Engineer: The binder covers a largely helical surface of a MarR family DNA-binding transcriptional regulator, where nonpolar side chains lie beside polar loops.

The target sequence is: MSTPAEHPRHQLNEVVHSPVRFSIMAALAKAESLDFKDLRDAIQVSDSVLSKQLSILEKAEFVKIKKSFAGKFPRTSASLTVAGRDVWAAHLQTLREIAGG

The starting minibinder, 74 residues long, is: EPKSPEEERRLRAADRAFDRFVGAIIAGGSIAESRRRFSELRKALPPEAAAQIRDEFVGLGFPPEIFAPTEDEQ

Modelled complex:
Amino acid sequence: MSTPAEHPRHQLNEVVHSPVRFSIMAALAKAESLDFKDLRDAIQVSDSVLSKQLSILEKAEFVKIKKSFAGKFPRTSASLTVAGRDVWAAHLQTLREIAGG
Amino acid sequence: EPKSPEEERRLRAADRAFDRFVGAIIAGGSIAESRRRFSELRKALPPEAAAQIRDEFVGLGFPPEIFAPTEDEQ
């Protein structure tokens, strides 16, 4: 009896269903890419928390981490993958439908 | 330093509050119920992080009244 009802009505992806990861995805969707310090400042969490949350998103293949150099200085930046942009758009669409718009 | 364990506890509280907030929205909860749930989330997050979440939801069309401070917060 529960087989057709096993499909939960929550259509939100659990990886992005976290206030910190939600904010990371939102920021990256607006900016093409952001370096680590810009994300840290926007989200207002510690370096260790941000690094862990980005790793979770990278492991899910929603975020790509690029390590590069700005001149002589190491630079870490993050951007959404195609899968990340797709999951975020679906997440927002679900929330929009709930809002009635 | 003790920041990491305290921050971890706050993040777990924020995760639970976020789940309750979105759950209230999905269930069609009243503005008052949704506002109380968001207030719980705001208490568990840095103010700027909470404001960013508010701005995303307002941009999606959710009523700004959900994100107004409660009397408990004043």

Analyst: Every structure and binding outcome here is a prediction, with no experiment behind it. Each variant changes the parent, meaning the best binder so far, and is compared with it.

Engineer: Binder Ala14 grazes target Pro19, and loop residue Leu45 rests on it. Tell me whether Ala14 to Ser with Leu45 to Glu leaves binding better or worse.

Analyst: Far worse, by prediction, with no reliable placement of the binder. Putting a charge against the nonpolar proline ring may be costly, though the serine could contribute.

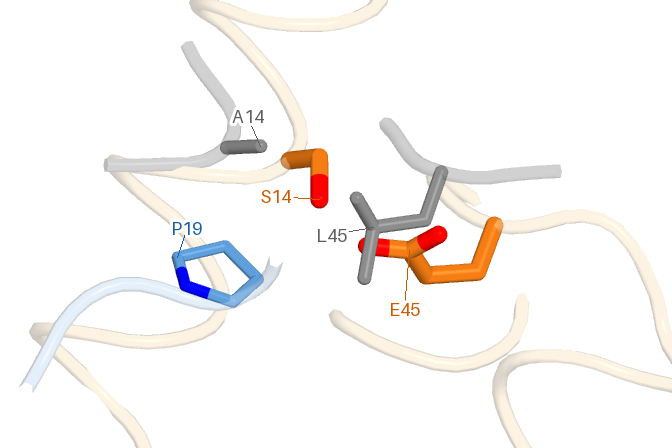
Leu45 to Glu and Ala14 to Ser near target Pro19, with old side chains gray, new ones orange and target residues blue. Throughout, dashed lines are the polar contacts of just the one model drawn; the description keeps to bonds found in a majority of the models.

Engineer: In the binder's first helix, Glu7 hydrogen-bonds to target Ser46 and touches Val49, while Phe18 covers target His17, Ser18, Pro19 and Phe22. How does Glu7 to Ile with Phe18 to Gln fare?

Analyst: It is predicted to fare worse. Ile7 loses the hydrogen bonds. Gln18 bonds to the target's His17 backbone but leaves Ser18 and Phe22. Either loss could be responsible.

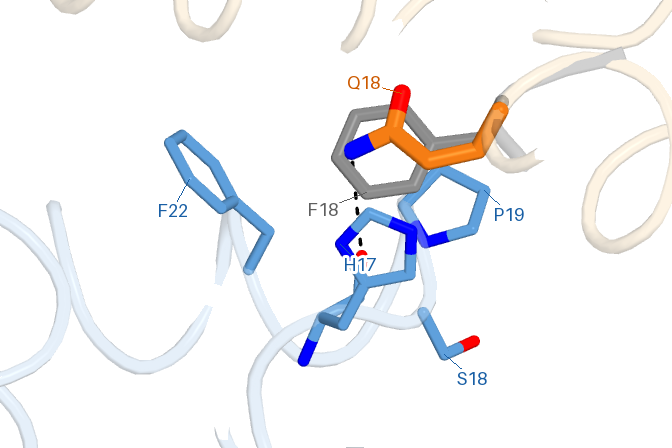
Phe18 to Gln beside target His17, Ser18, Pro19 and Phe22.

Engineer: Binder Asp19 just brushes target His17. Would Asp19 to Leu, with Glu7 to Tyr at the target's Ser46, make binding worse or better?

Analyst: Much worse in the model, and no dependable complex emerges. Both changes remove acidic side chains near polar target residues, a plausible cause, but there are no contacts to confirm it.

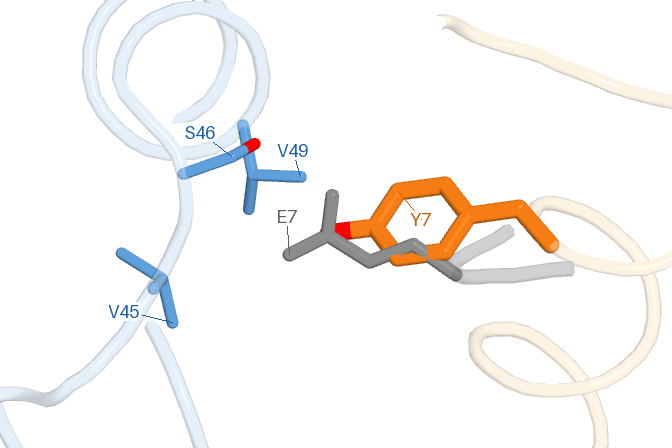
Glu7 to Tyr near target Val45, Ser46 and Val49.

Engineer: Binder Ile26 meets target Ile98, and Phe57, in the third helix, lies against target Phe22 and Leu95. Is binding preserved with Ile26 to Leu and Phe57 to Lys?

Analyst: No, predicted binding falls sharply, and the binder sits differently. Leu26 now meets target Phe36, Ser51, Leu54 and Ile65, while Lys57 pairs with target Glu58. Lysine probably suits the original greasy patch poorly, although neither change is isolated.

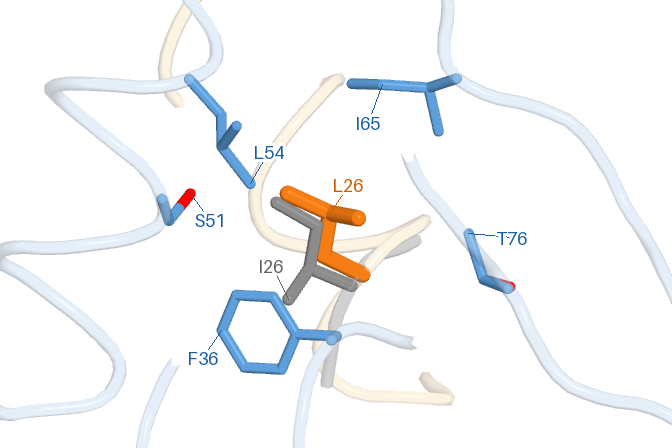
Ile26 to Leu, with the old binder laid onto the new pose, near target Phe36, Ser51, Leu54 and Ile65.

Engineer: Lys3, in the binder's opening loop, has no lasting target contact. Does Lys3 to Pro leave binding better or worse?

Analyst: Better, as computed, and this becomes the parent. Pro3 settles against target Ser48, Val49 and Lys52. Its ring offers a compact nonpolar surface and restricts the backbone, which may hold the loop in place.

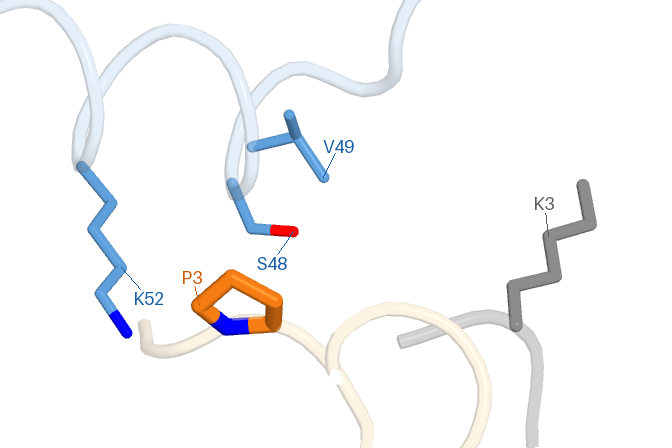
Lys3 to Pro, with the old binder laid onto the new pose, beside target Ser48, Val49 and Lys52.

Engineer: Take Pro3 to Gln at that site, plus Leu45 to Met over target Pro19. How does that variant fare?

Analyst: It is expected to fare worse. Gln3 keeps only target Val49, and binder Glu8 loses its salt bridge to target Lys52. Met45 still reaches Pro19, but binder Leu41 no longer does. These more flexible side chains may loosen both sites.

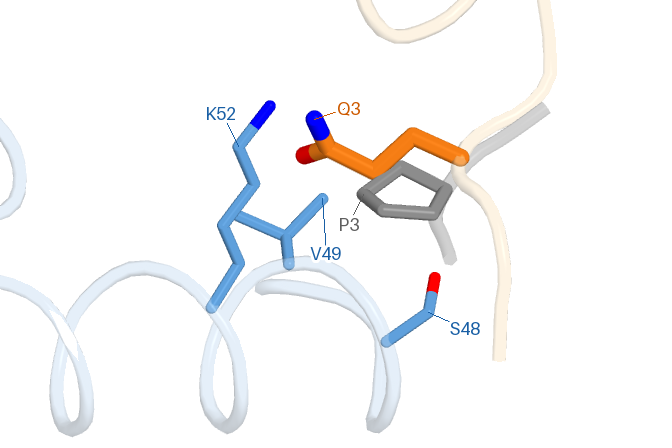
Pro3 to Gln beside target Ser48, Val49 and Lys52.

Engineer: Binder Phe18 spans target Val16 through Pro19 plus Phe22, and Leu60 touches target Leu92, Leu95 and Arg96. Would Phe18 to Met with Leu60 to Tyr be worse or better?

Analyst: Worse, by prediction. Met18 gives up Val16 and Ser18, and Tyr60 retains only Leu92. New contacts elsewhere apparently fail to compensate. Methionine lacks the broad ring, and tyrosine may be too bulky for its site.

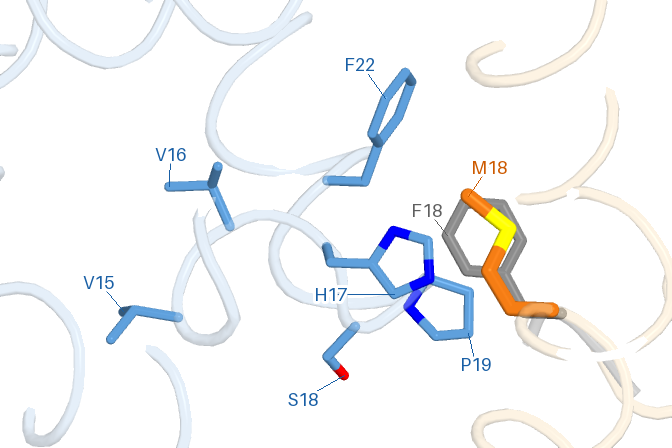
Phe18 to Met against target Val16, His17, Ser18, Pro19 and Phe22.

Engineer: Binder Glu8 forms that salt bridge with target Lys52. Is binding preserved with Glu8 to Phe?

Analyst: No, modelled binding is reduced. Phe8 finds no stable partner, and binder Pro3 slips off target Ser48 and Lys52. The charge pair probably helps secure this end of the binder.

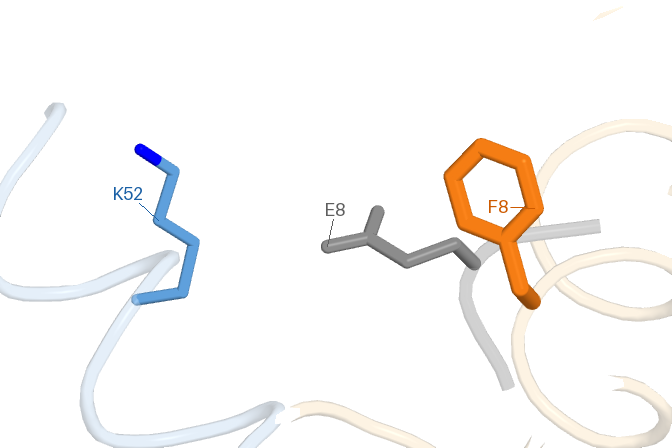
Glu8 to Phe near target Lys52.

Engineer: Binder Ala14 and Leu45 both rest on target Pro19 in this parent. Tell me whether Ala14 to Arg with Leu45 to Tyr is better or worse.

Analyst: Far worse in the prediction, which yields no credible bound arrangement. Two larger side chains may overcrowd the space around the proline.

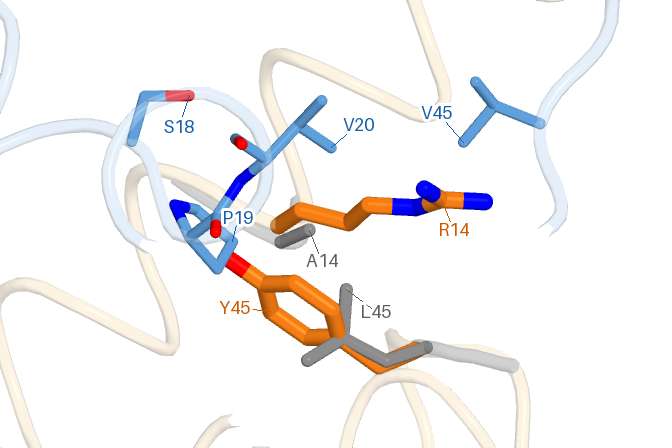
Leu45 to Tyr and Ala14 to Arg, laid onto the earlier design's pose, near target Ser18, Pro19, Val20 and Val45.

Engineer: Binder Gln52 skims target Ser23, Ala27, Ala42 and Ile43, while Ile53 contacts target Pro19 and Phe22. How does Gln52 to Val with Ile53 to Leu fare?

Analyst: About equally, as modelled, so the parent stays. Leu53 keeps the same partners, and Val52 grazes Ser23. The pair seems tolerated because the nonpolar contact survives and the glutamine has little to lose.

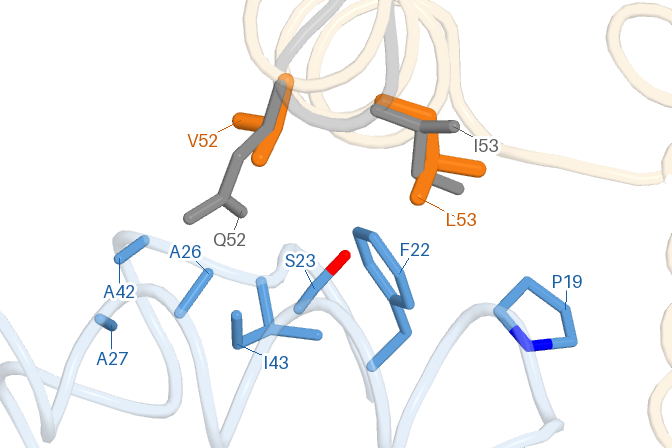
Ile53 to Leu and Gln52 to Val near target Pro19, Phe22, Ser23 and their neighbours.

Engineer: Leu41, in the binder's second helix, touches target Pro19, and Phe57 covers target Phe22 and Leu95. Would Leu41 to Ala with Phe57 to Val make binding worse or better?

Analyst: Much worse, by prediction. Ala41 falls short of the target, and Val57 only brushes Phe22. Both remain nonpolar, which suggests that reach matters here as well as greasiness.

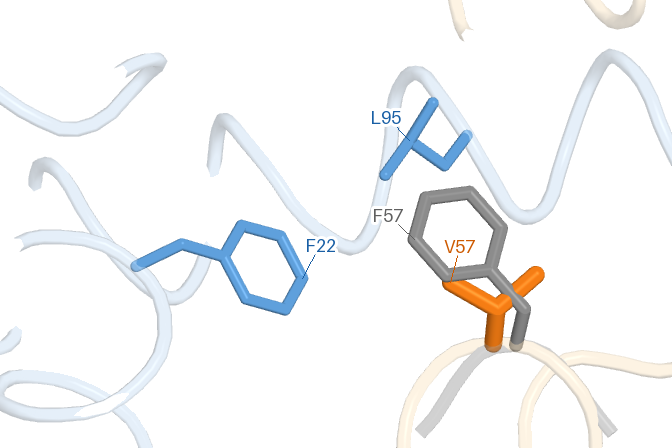
Phe57 to Val beside target Phe22 and Leu95.

Engineer: Binder Glu56 lies on target Phe22 and Ala26 and forms a salt bridge with Lys30. Leu60 meets target Leu92, Leu95 and Arg96. Is binding preserved with Glu56 to Val and Leu60 to Val?

Analyst: Preserved and improved in the model, and both changes carry forward. Val56 gives up the salt bridge but contacts target Phe22 and Trp88, while Val60 keeps leucine's partners. A nonpolar side chain may suit those aromatic rings better than a carboxylate, though the credit belongs to the pair.

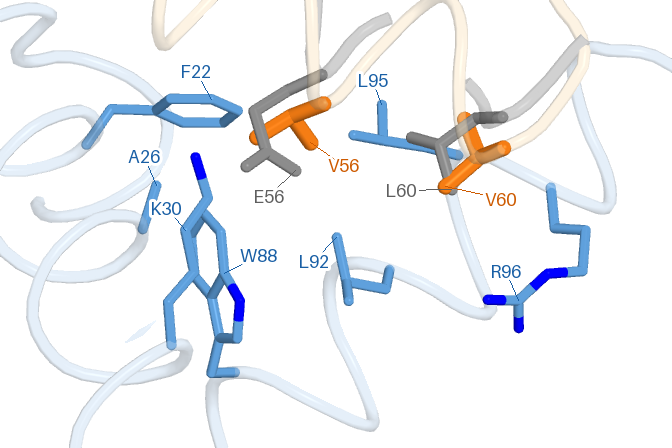
Leu60 to Val and Glu56 to Val among target Phe22, Lys30, Trp88, Leu92, Leu95 and Arg96.

Engineer: Glu48, early in the binder's third helix, leans on target Gln44. Does Glu48 to Pro leave binding better or worse?

Analyst: Neither; predicted binding looks about equal, and the parent stays. Pro48 also leans on Gln44, so this contact seems not to need a charge.

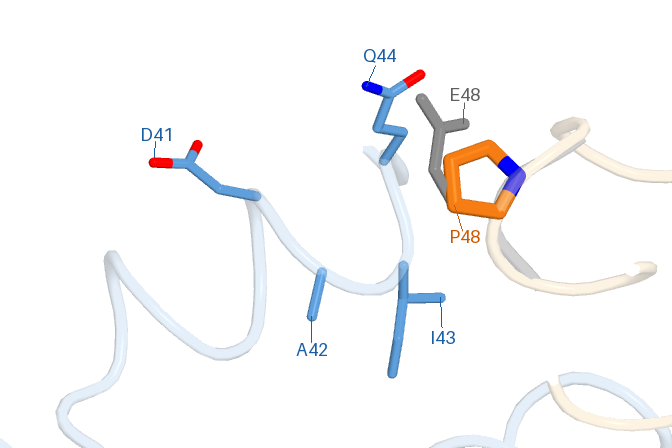
Glu48 to Pro beside target Asp41, Ala42, Ile43 and Gln44.

Engineer: Binder Ile25 only grazes target Ile98. How does Ile25 to Val fare alongside Glu48 to Tyr at target Gln44?

Analyst: It fares worse, as computed. Val25 still grazes Ile98 and Tyr48 still meets Gln44, so the contacts do not explain the decline.

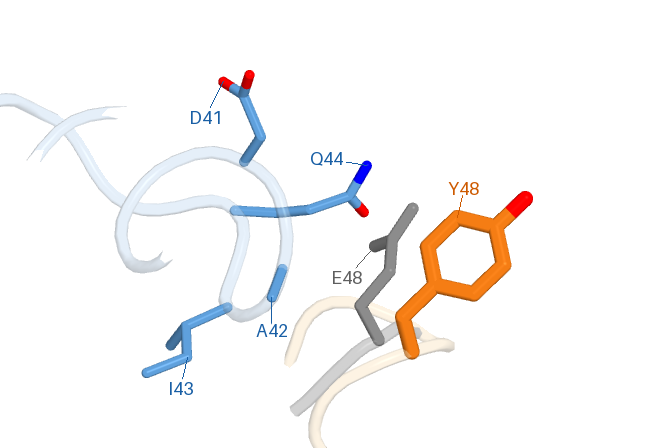
Glu48 to Tyr beside target Asp41, Ala42, Ile43 and Gln44.

Engineer: At those same two sites, would Ile25 to Leu with Glu48 to Pro make binding worse or better?

Analyst: Better, by prediction, and this becomes the parent. Both residues keep their partners, and binder Gln52 gains contact with target Ala26. Since Pro48 alone is about neutral, Leu25 appears to matter, by itself or with the proline. Its faint contact with Ile98 does not show why.

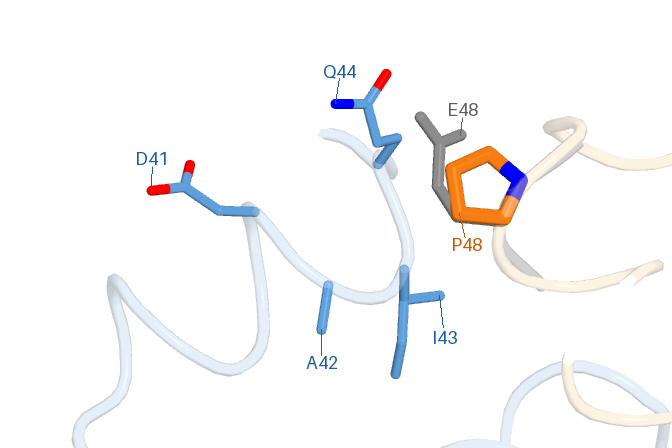
Glu48 to Pro near target Asp41 through Gln44.

Engineer: Binder Leu45 still sits on target Pro19. Is binding preserved with Leu45 to Phe?

Analyst: No, it is predicted to weaken. Phe45 touches target Pro19 and Val20, but binder Leu11 loses Val20, and binder Gln52 loses target Ser23. The larger ring seems to gain its contact at other residues' expense.

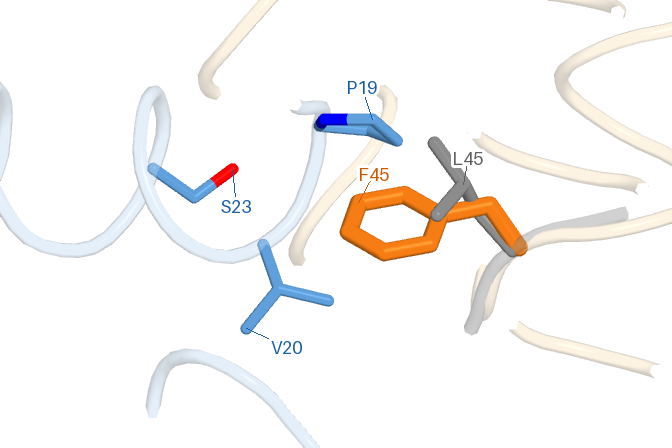
Leu45 to Phe near target Pro19, Val20 and Ser23.

Engineer: Binder Asp15 hydrogen-bonds to target Ser18, and Leu25 skims target Ile98. Tell me whether Asp15 to Leu with Leu25 to Met is better or worse.

Analyst: Worse in the model. Leu15 touches target Ser18 and Pro19 but cannot make the hydrogen bond, while Met25 still skims Ile98. Binder Asp19 also loses its bond to target His17, and binder Leu41 leaves Pro19. Lost polar pairing is a plausible cause, though Met25 may contribute.

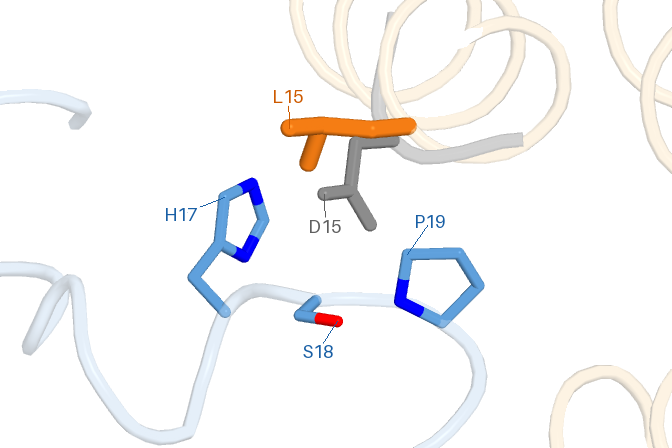
Asp15 to Leu beside target His17, Ser18 and Pro19.

Engineer: Which design comes out best overall?

Analyst: The one carrying Lys3 to Pro, Ile25 to Leu, Glu48 to Pro, Glu56 to Val and Leu60 to Val. It is predicted to bind far better than the start, with a confidently modelled interface.

Its sequence is: EPPSPEEERRLRAADRAFDRFVGALIAGGSIAESRRRFSELRKALPPPAAAQIRDVFVGVGFPPEIFAPTEDEQ

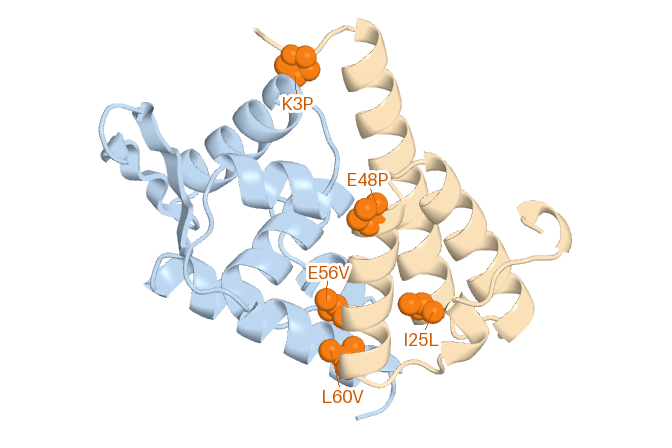
The final complex, with the target pale blue, the binder pale orange and side chains that differ from the start as orange spheres.

Engineer: What does this target want from a binder?

Analyst: The predictions favor a fitted nonpolar core around target Pro19 and Phe22, with aromatic rings at binder positions 18 and 57, leucines at 41 and 45, and isoleucine or leucine at 53. Valines at binder positions 56 and 60, favored as a pair, extend it over target Trp88, Leu92 and Leu95, while binder Ile26 and Phe62 cover target Ile98.

Around that core, they favor keeping binder Glu7, Glu8 and Asp15 as polar partners for target Ser46, Lys52 and Ser18 respectively, along with proline at binder position 3 and Leu25 paired with Pro48. They argue against charge or extra bulk around target Pro19, shrinking the core side chains, and trading those polar partners for greasy ones, though most of these warnings rest on paired changes.